How does a small protein grip a surface where aromatic and aliphatic side chains lie among charges of both signs? It must cover the oily groups without stranding a charge away from water or a partner. That is the problem facing a 64-residue minibinder on S-adenosyl-L-methionine hydrolase from Pektosvirus.

Target sequence: MIHTKERANSFTVFVSACRADKADQAFTRTNELRAWLKEYPAHVGVCVEEVTGVYREAGARQATYEHTFKVVCEDTMQVQRVCRYATFVFEQDCILVVNSQTHTAFLMSLDDAGFKSEPLTGIMQPVDCFYGEAGTIDSKGQLWEVR

Starting binder: SDLEKLRIVLKHKVPIRIDRDGKRVGFVRDGDLFAKFVFDEDLRLRVVIIYEKRTDDVVIFFFN

Backbone model:
């Protein structure tokens, strides 16, 4: 009998330990997240790249930059574990989750109603400049944004 | 117990900030326990979500 493996959905998660109001802790927080991701890859997924997260708040003239981990999760349980850890240990409002097959994306958060997902319009794609409030710069200097 | 976790996190002073959705939130750490506090617009406590790092367990308490 030929066994046809059903493809499991995989997700690329972008997660940071940084907070703007705790910039003096960025190095320590980033090292803690790096250690956690290295310790538990079967539990939370595999970090495949470290990138720069880029944010521009409404009305701000300059973007802010934060160290961000690109993690490949093999299912939604791993995504939720990353979200939970980022929320509570690093006080993050959300994480960026990209479907590895479709490149569609959503912001995942954890609050009083449980896990919440806010779908983003478009797909995660390379761009020449940022138009929105958030994006990434990969290890080769390529800019990415969900459009 | 879950009630003991709540008692532990409630002893802390909780700085309040506004999250990206406009909710009033605060965070507390006590050893292996991490808590997210959610307040209403009158700054009354409405929810405490407690995460235990060692077990990866979450419990939620609602307040009226």

All structures and binding effects here are computed, not measured, and may be mistaken. Each mutation is made in the binder, on the best design so far, which we call the parent sequence.

## F27L

Binder Phe27 rests against target Thr87 and Glu91. How does F27L fare against the parent sequence? Far worse, by prediction, with no reliable bound arrangement. Leucine is still hydrophobic, so the loss probably reflects the ring's size or flat shape.

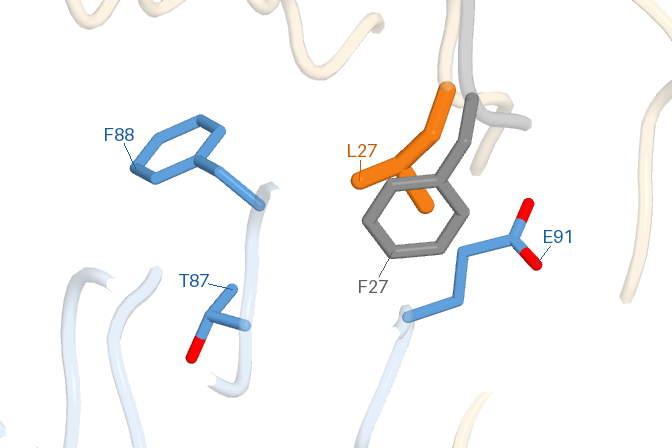
F27L near target Thr87, Phe88 and Glu91, with the old side chain gray, the new one orange and target residues blue. Only one of the repeated predictions is pictured each time, with dashes for its possible hydrogen bonds; the text counts only contacts that most of the models share.

## F34Y and Y51H

Binder Phe34 touches target Phe88 and Val89, while binder Tyr51 touches target Arg84 and Phe88. Would F34Y with Y51H change binding? Yes, it is predicted to be much weaker, and the complex becomes uncertain. Added polarity may suit this oily patch poorly, though either mutation could be responsible.

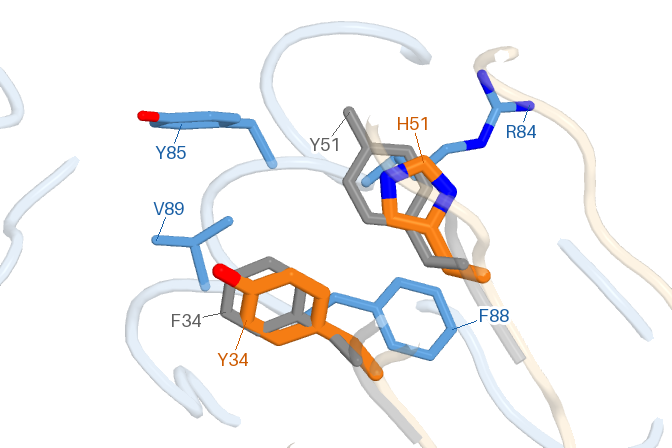
Y51H and F34Y near target Arg84, Tyr85, Phe88 and Val89.

## R20Q and D56E

Binder Arg20 contacts target Asp93 and forms salt bridges with Glu118 and Glu133; binder Asp56 pairs with target Arg84. Is R20Q with D56E an improvement or a regression? A predicted regression. Gln20 still touches target Asp93, and Glu56 hydrogen-bonds to target His43, but these contacts apparently cannot replace the lost salt bridges.

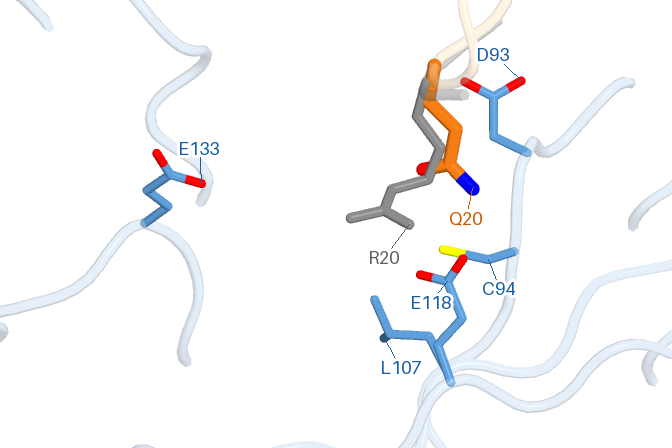
R20Q near target Asp93, Glu118 and Glu133.

## I50V

Binder Ile50, in the fourth strand, has no lasting contact with the target. Does I50V improve recognition? Yes, modelled recognition improves. Valine makes no lasting contact either, so the interface does not explain the gain. I50V joins the parent sequence.

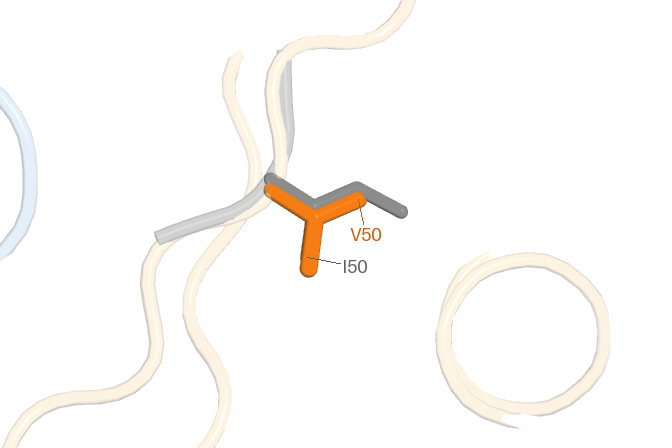
I50V, with no target residue close enough to draw.

## D21E and V58W

Binder Asp21 pairs with target Lys116 near the target's Asp111 and Glu118, and binder Val58 touches target Arg84. Would D21E with V58W outcompete the parent sequence? Plausibly not; they are predicted to be evenly matched. Glu21 keeps the same charged neighbours, while Trp58 also reaches target Leu110 and Phe115 without evident net benefit. Neither is kept.

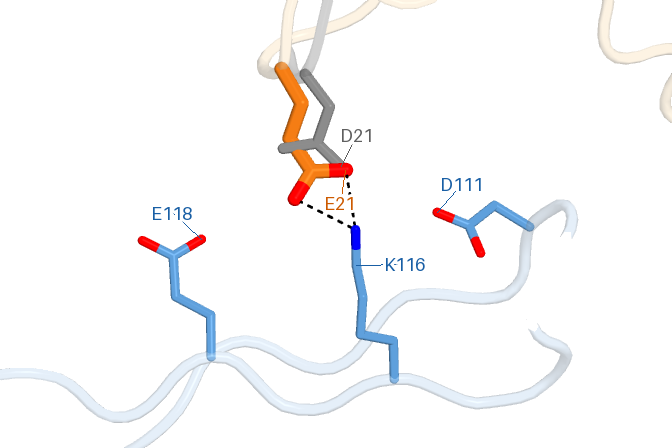
D21E near target Asp111, Lys116 and Glu118.

## R17E and F34V

Binder Arg17 lies against target Arg19, hydrogen-bonds to the Glu91 backbone and pairs with Asp93. Binder Phe34 covers target Phe88 and Val89. How does R17E with F34V fare? Much worse in the prediction, which yields no convincing complex. Reversing a charge beside target Asp93 and removing a ring could both contribute.

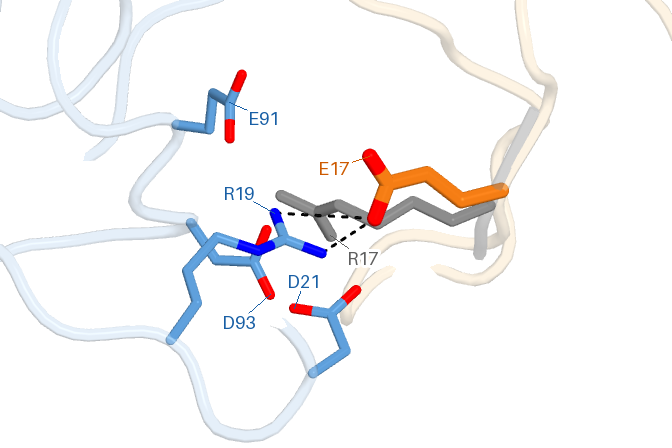
R17E near target Arg19, Asp21, Glu91 and Asp93.

## I60T

Binder Ile60, in the fifth strand, makes no persistent target contact here. Would I60T bind any differently? Yes, it is expected to bind far more weakly, and its placement is uncertain. The contacts offer no explanation.

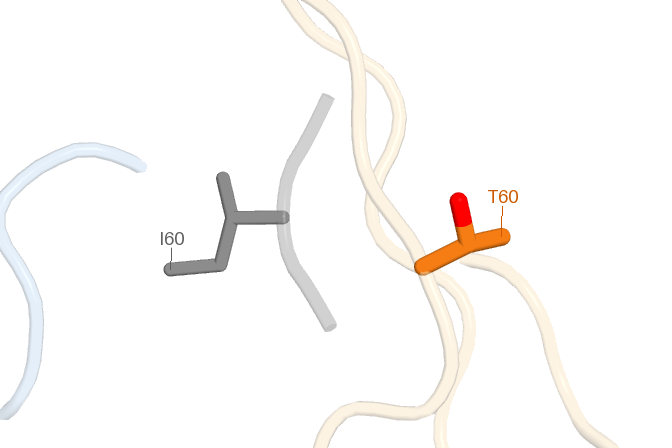
I60T laid onto the parent sequence's pose, with no target residue near enough to show.

## D19R and Y51Q

Binder Asp19 only grazes target Asp93, whereas binder Tyr51 leans on target Arg84 and Phe88. Is D19R with Y51Q a step forward or back? A long step back, as computed, leaving no dependable binding mode. Losing the tyrosine ring is a plausible cause, but the charge reversal may matter too.

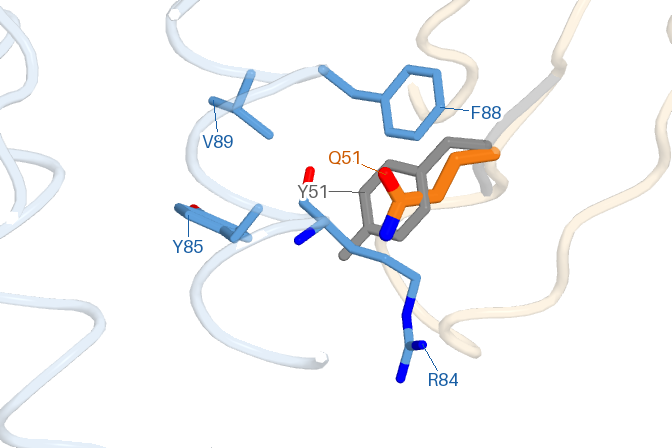
Y51Q laid onto the parent sequence's pose, near target Arg84, Tyr85, Phe88 and Val89.

## F62Y

Binder Phe62 just brushes target Asp112. Does F62Y improve recognition? No, predicted recognition is essentially unchanged. Tyrosine hydrogen-bonds to that residue's backbone, perhaps merely replacing a bond to water. The parent sequence keeps phenylalanine.

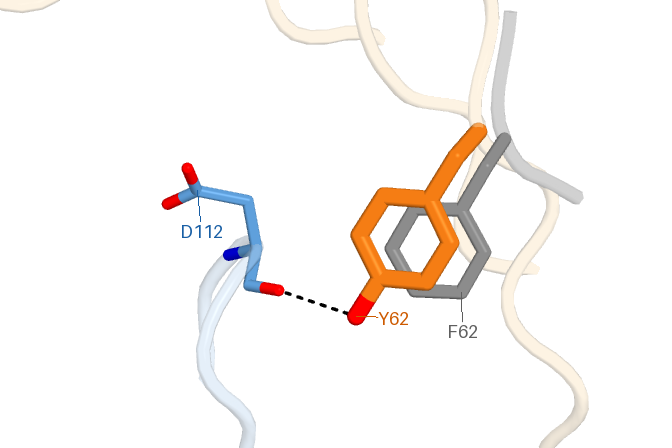
F62Y beside target Asp112.

## R17Q and K53G

Binder Arg17 engages target Arg19, Glu91 and Asp93; binder Lys53 pairs with target Glu32 and rests on Tyr85. Would R17Q with K53G outcompete the parent sequence? No, it is predicted to lose badly. Gln17 hardly reaches target Arg19, and Gly53 loses contact. Binder Arg29 picks up target Glu32, apparently too little compensation.

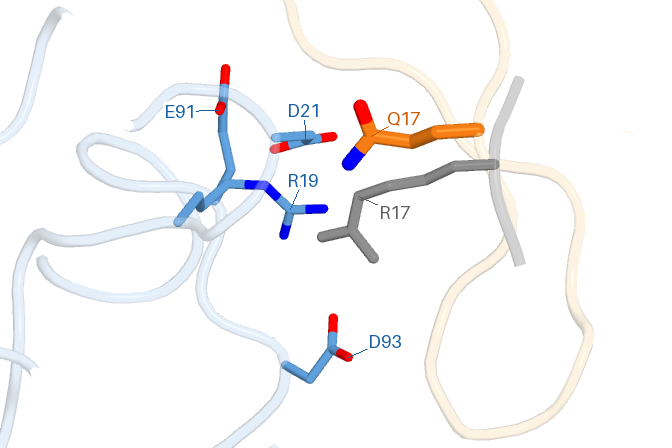
R17Q near target Arg19, Asp21, Glu91 and Asp93.

## Y51G and D56P

Binder Tyr51 and Asp56 both meet target Arg84, and the tyrosine also covers target Phe88. How does Y51G with D56P fare? Far worse, by computation. Gly51 scarcely touches either residue; Pro56 meets target Arg81 and has a backbone hydrogen bond to Arg84 instead of the salt bridge. Besides shedding contacts, glycine and proline may unsettle their strands.

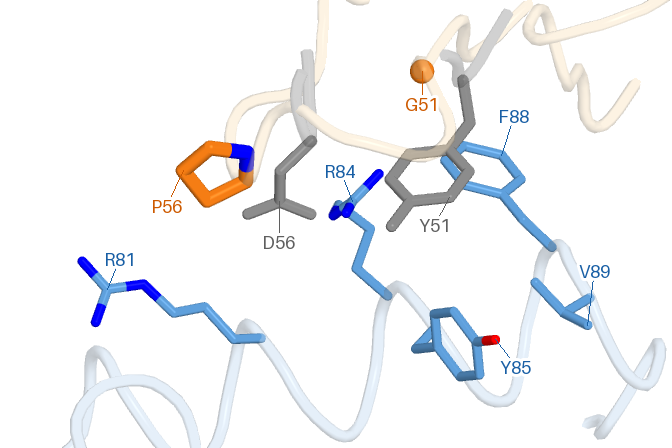
Y51G and D56P near target Arg81, Arg84 and Phe88.

## R20K and R46N

Binder Arg20 holds target Asp93 and Glu118, while binder Arg46 has no regular partner here. Would R20K with R46N alter binding? Yes, modelled binding weakens. Yet Lys20 keeps those contacts and adds target Cys94, and Asn46 skims target Asp112, so the cause is unclear.

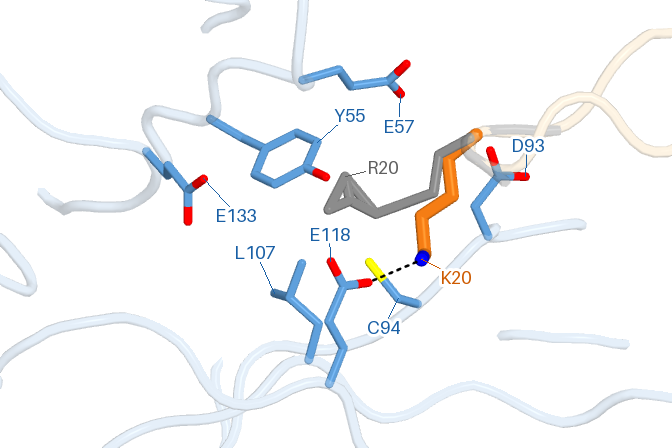
R20K near target Asp93, Cys94 and Glu118.

## R46H and D56G

Binder Arg46 lacks a consistent target contact, and binder Asp56 pairs with target Arg84. Is R46H with D56G an improvement or a regression? A large predicted regression. His46 hydrogen-bonds to target Asp112, but Gly56 offers target Arg84 only a backbone hydrogen bond. The missing charge or a looser strand may be responsible.

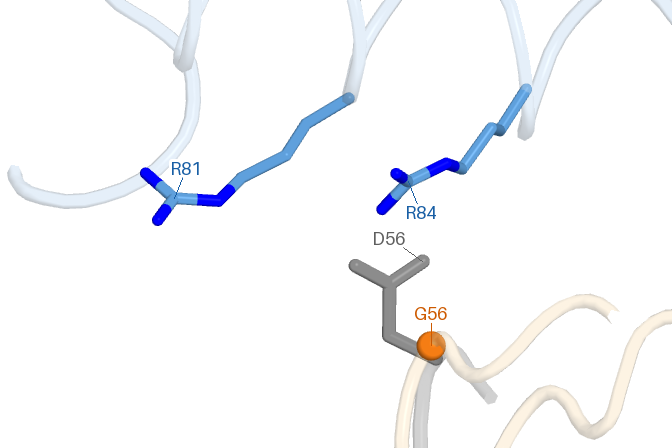
D56G near target Arg81 and Arg84.

## V14P and I49S

Binder Val14 sits in a loop without a stable target contact; binder Ile49 touches target Phe88 and Asp111. Does V14P with I49S improve recognition? Yes, predicted recognition improves greatly, and both join the parent sequence.

Pro14 still has no partner, and Ser49 retains only target Phe88. Binder Tyr51 spreads onto target Tyr85 and Val89, and binder Arg29 pairs with target Glu32, although some contacts with target Thr87 and Asp112 lapse. Proline may stiffen the loop, or the smaller serine may let the sheet settle differently; we cannot separate their effects.

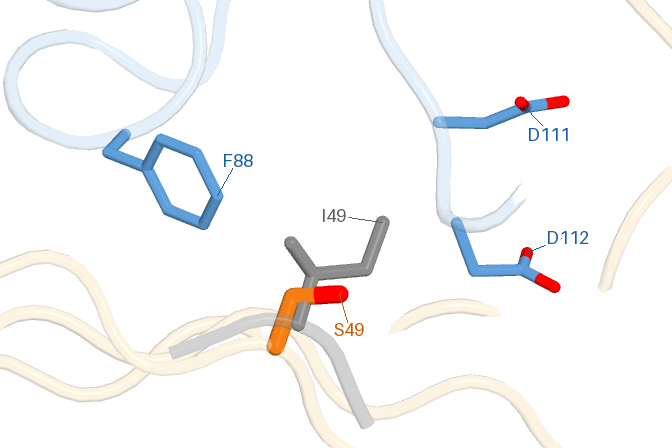
I49S near target Phe88, Asp111 and Asp112.

## D56N

Binder Asp56 still pairs with target Arg84. Would D56N outcompete the new parent sequence? No, it is expected to lose. Asn56 hydrogen-bonds to target Arg84 and the Arg81 backbone, while binder Arg17 trades its salt bridge from target Asp93 to Glu91. Since asparagine is about the size of aspartate, the charge probably matters.

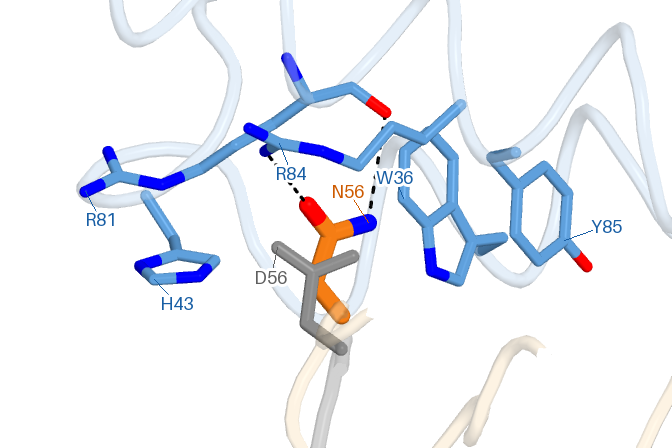
D56N near target His43, Arg81, Arg84 and Tyr85.

## R17Q

Binder Arg17 bonds to target Glu91 and Asp93 but lies against the like-charged target Arg19. How does R17Q fare alone? Far worse, the prediction says. Gln17 keeps only a glancing contact with Arg19, suggesting that arginine's salt bridge, hydrogen bond and packing outweigh the repulsion.

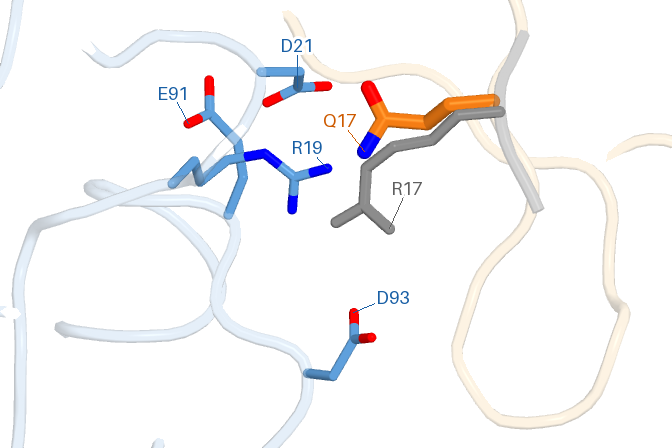
R17Q beside target Arg19, Asp21, Glu91 and Asp93.

## D56E and I60A

Binder Asp56 pairs with target Arg84, and binder Ile60 now touches target Asp112. Would D56E with I60A bind any differently? No, predicted binding is about the same, and neither is kept. Ala60 loses contact, while Glu56 hydrogen-bonds to target His43 and pairs with Arg81. That replacement salt bridge, absent when D56E accompanies R20Q, may explain the tolerance.

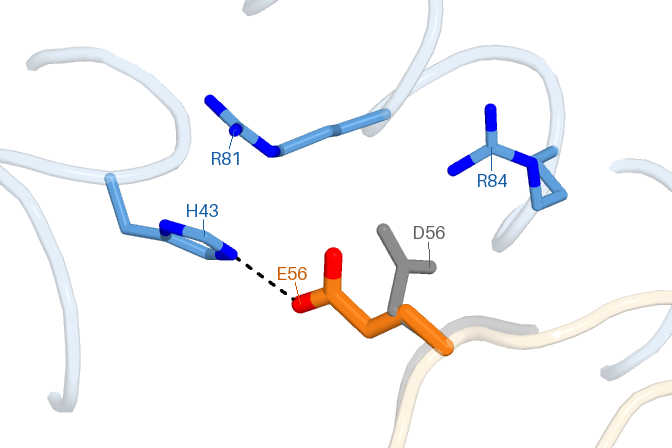
D56E near target His43, Arg81 and Arg84.

## R17Q and A35T

Binder Arg17 meets target Arg19, Glu91 and Asp93, while binder Ala35 has no settled target contact. Is R17Q with A35T an advance or a setback? A large computed setback. Gln17 only brushes target Arg19 and Asp21, and Thr35 finds no partner. R17Q alone could account for this.

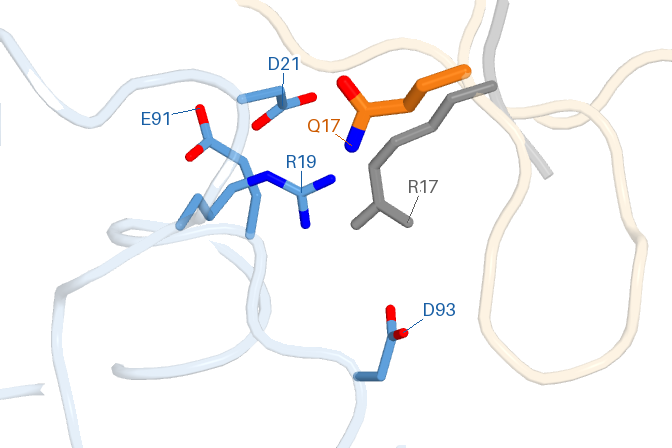
R17Q among target Arg19, Asp21, Glu91 and Asp93.

## R29V and I60M

Binder Arg29 pairs with target Glu32, and binder Ile60 rests on target Asp112. Does R29V with I60M improve recognition? No, modelled recognition worsens sharply, with no trustworthy placement. Losing the salt bridge is a plausible reason, though methionine's part is unknown.

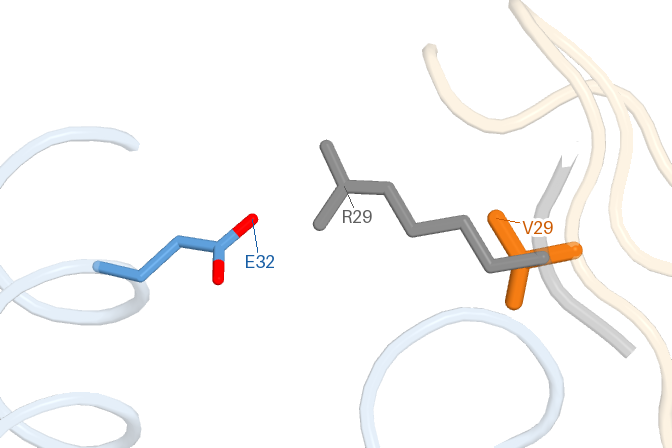
R29V laid onto the parent sequence's pose, near target Glu32.

## What does this target want?

The best design carries V14P, I49S and I50V. It is predicted to bind far better than the start, with a confidently modelled interface.

Its sequence: SDLEKLRIVLKHKPPIRIDRDGKRVGFVRDGDLFAKFVFDEDLRLRVVSVYEKRTDDVVIFFFN

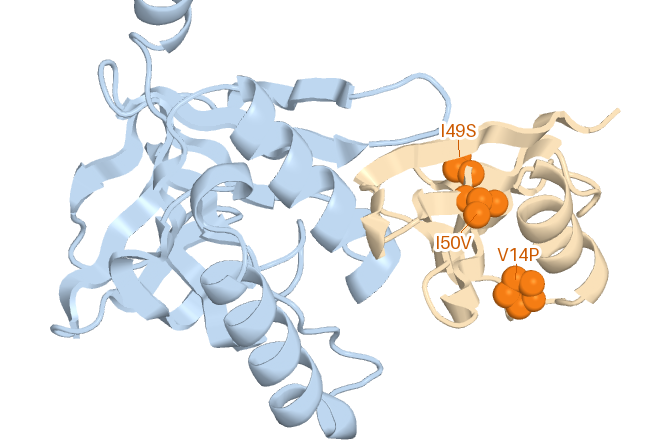
The whole final complex, with the target pale blue, the binder pale orange and the side chains changed by V14P, I49S and I50V as orange spheres.

The predictions favor aromatic rings against the target's helical patch and its edge: binder Phe34 and Tyr51 over target Phe88 and Val89, and binder Phe27 against target Glu91. Only Phe27 is tested alone. They also favor valine at binder position 50, and proline at 14 together with serine at 49.

Around the rings, they favor complementary charges. The clearest cases are binder Arg17 facing target Asp93, and an acid at binder position 56 that reaches target Arg84 or Arg81. Paired mutations lend weaker support to binder Arg20 facing target Glu118 and binder Arg29 facing target Glu32.

They argue against neutralizing those charges, making the rings smaller or more polar, and putting glycine or proline at strand positions 51 and 56. Extra contact alone, as with binder Trp58 or Tyr62, brings no evident predicted gain.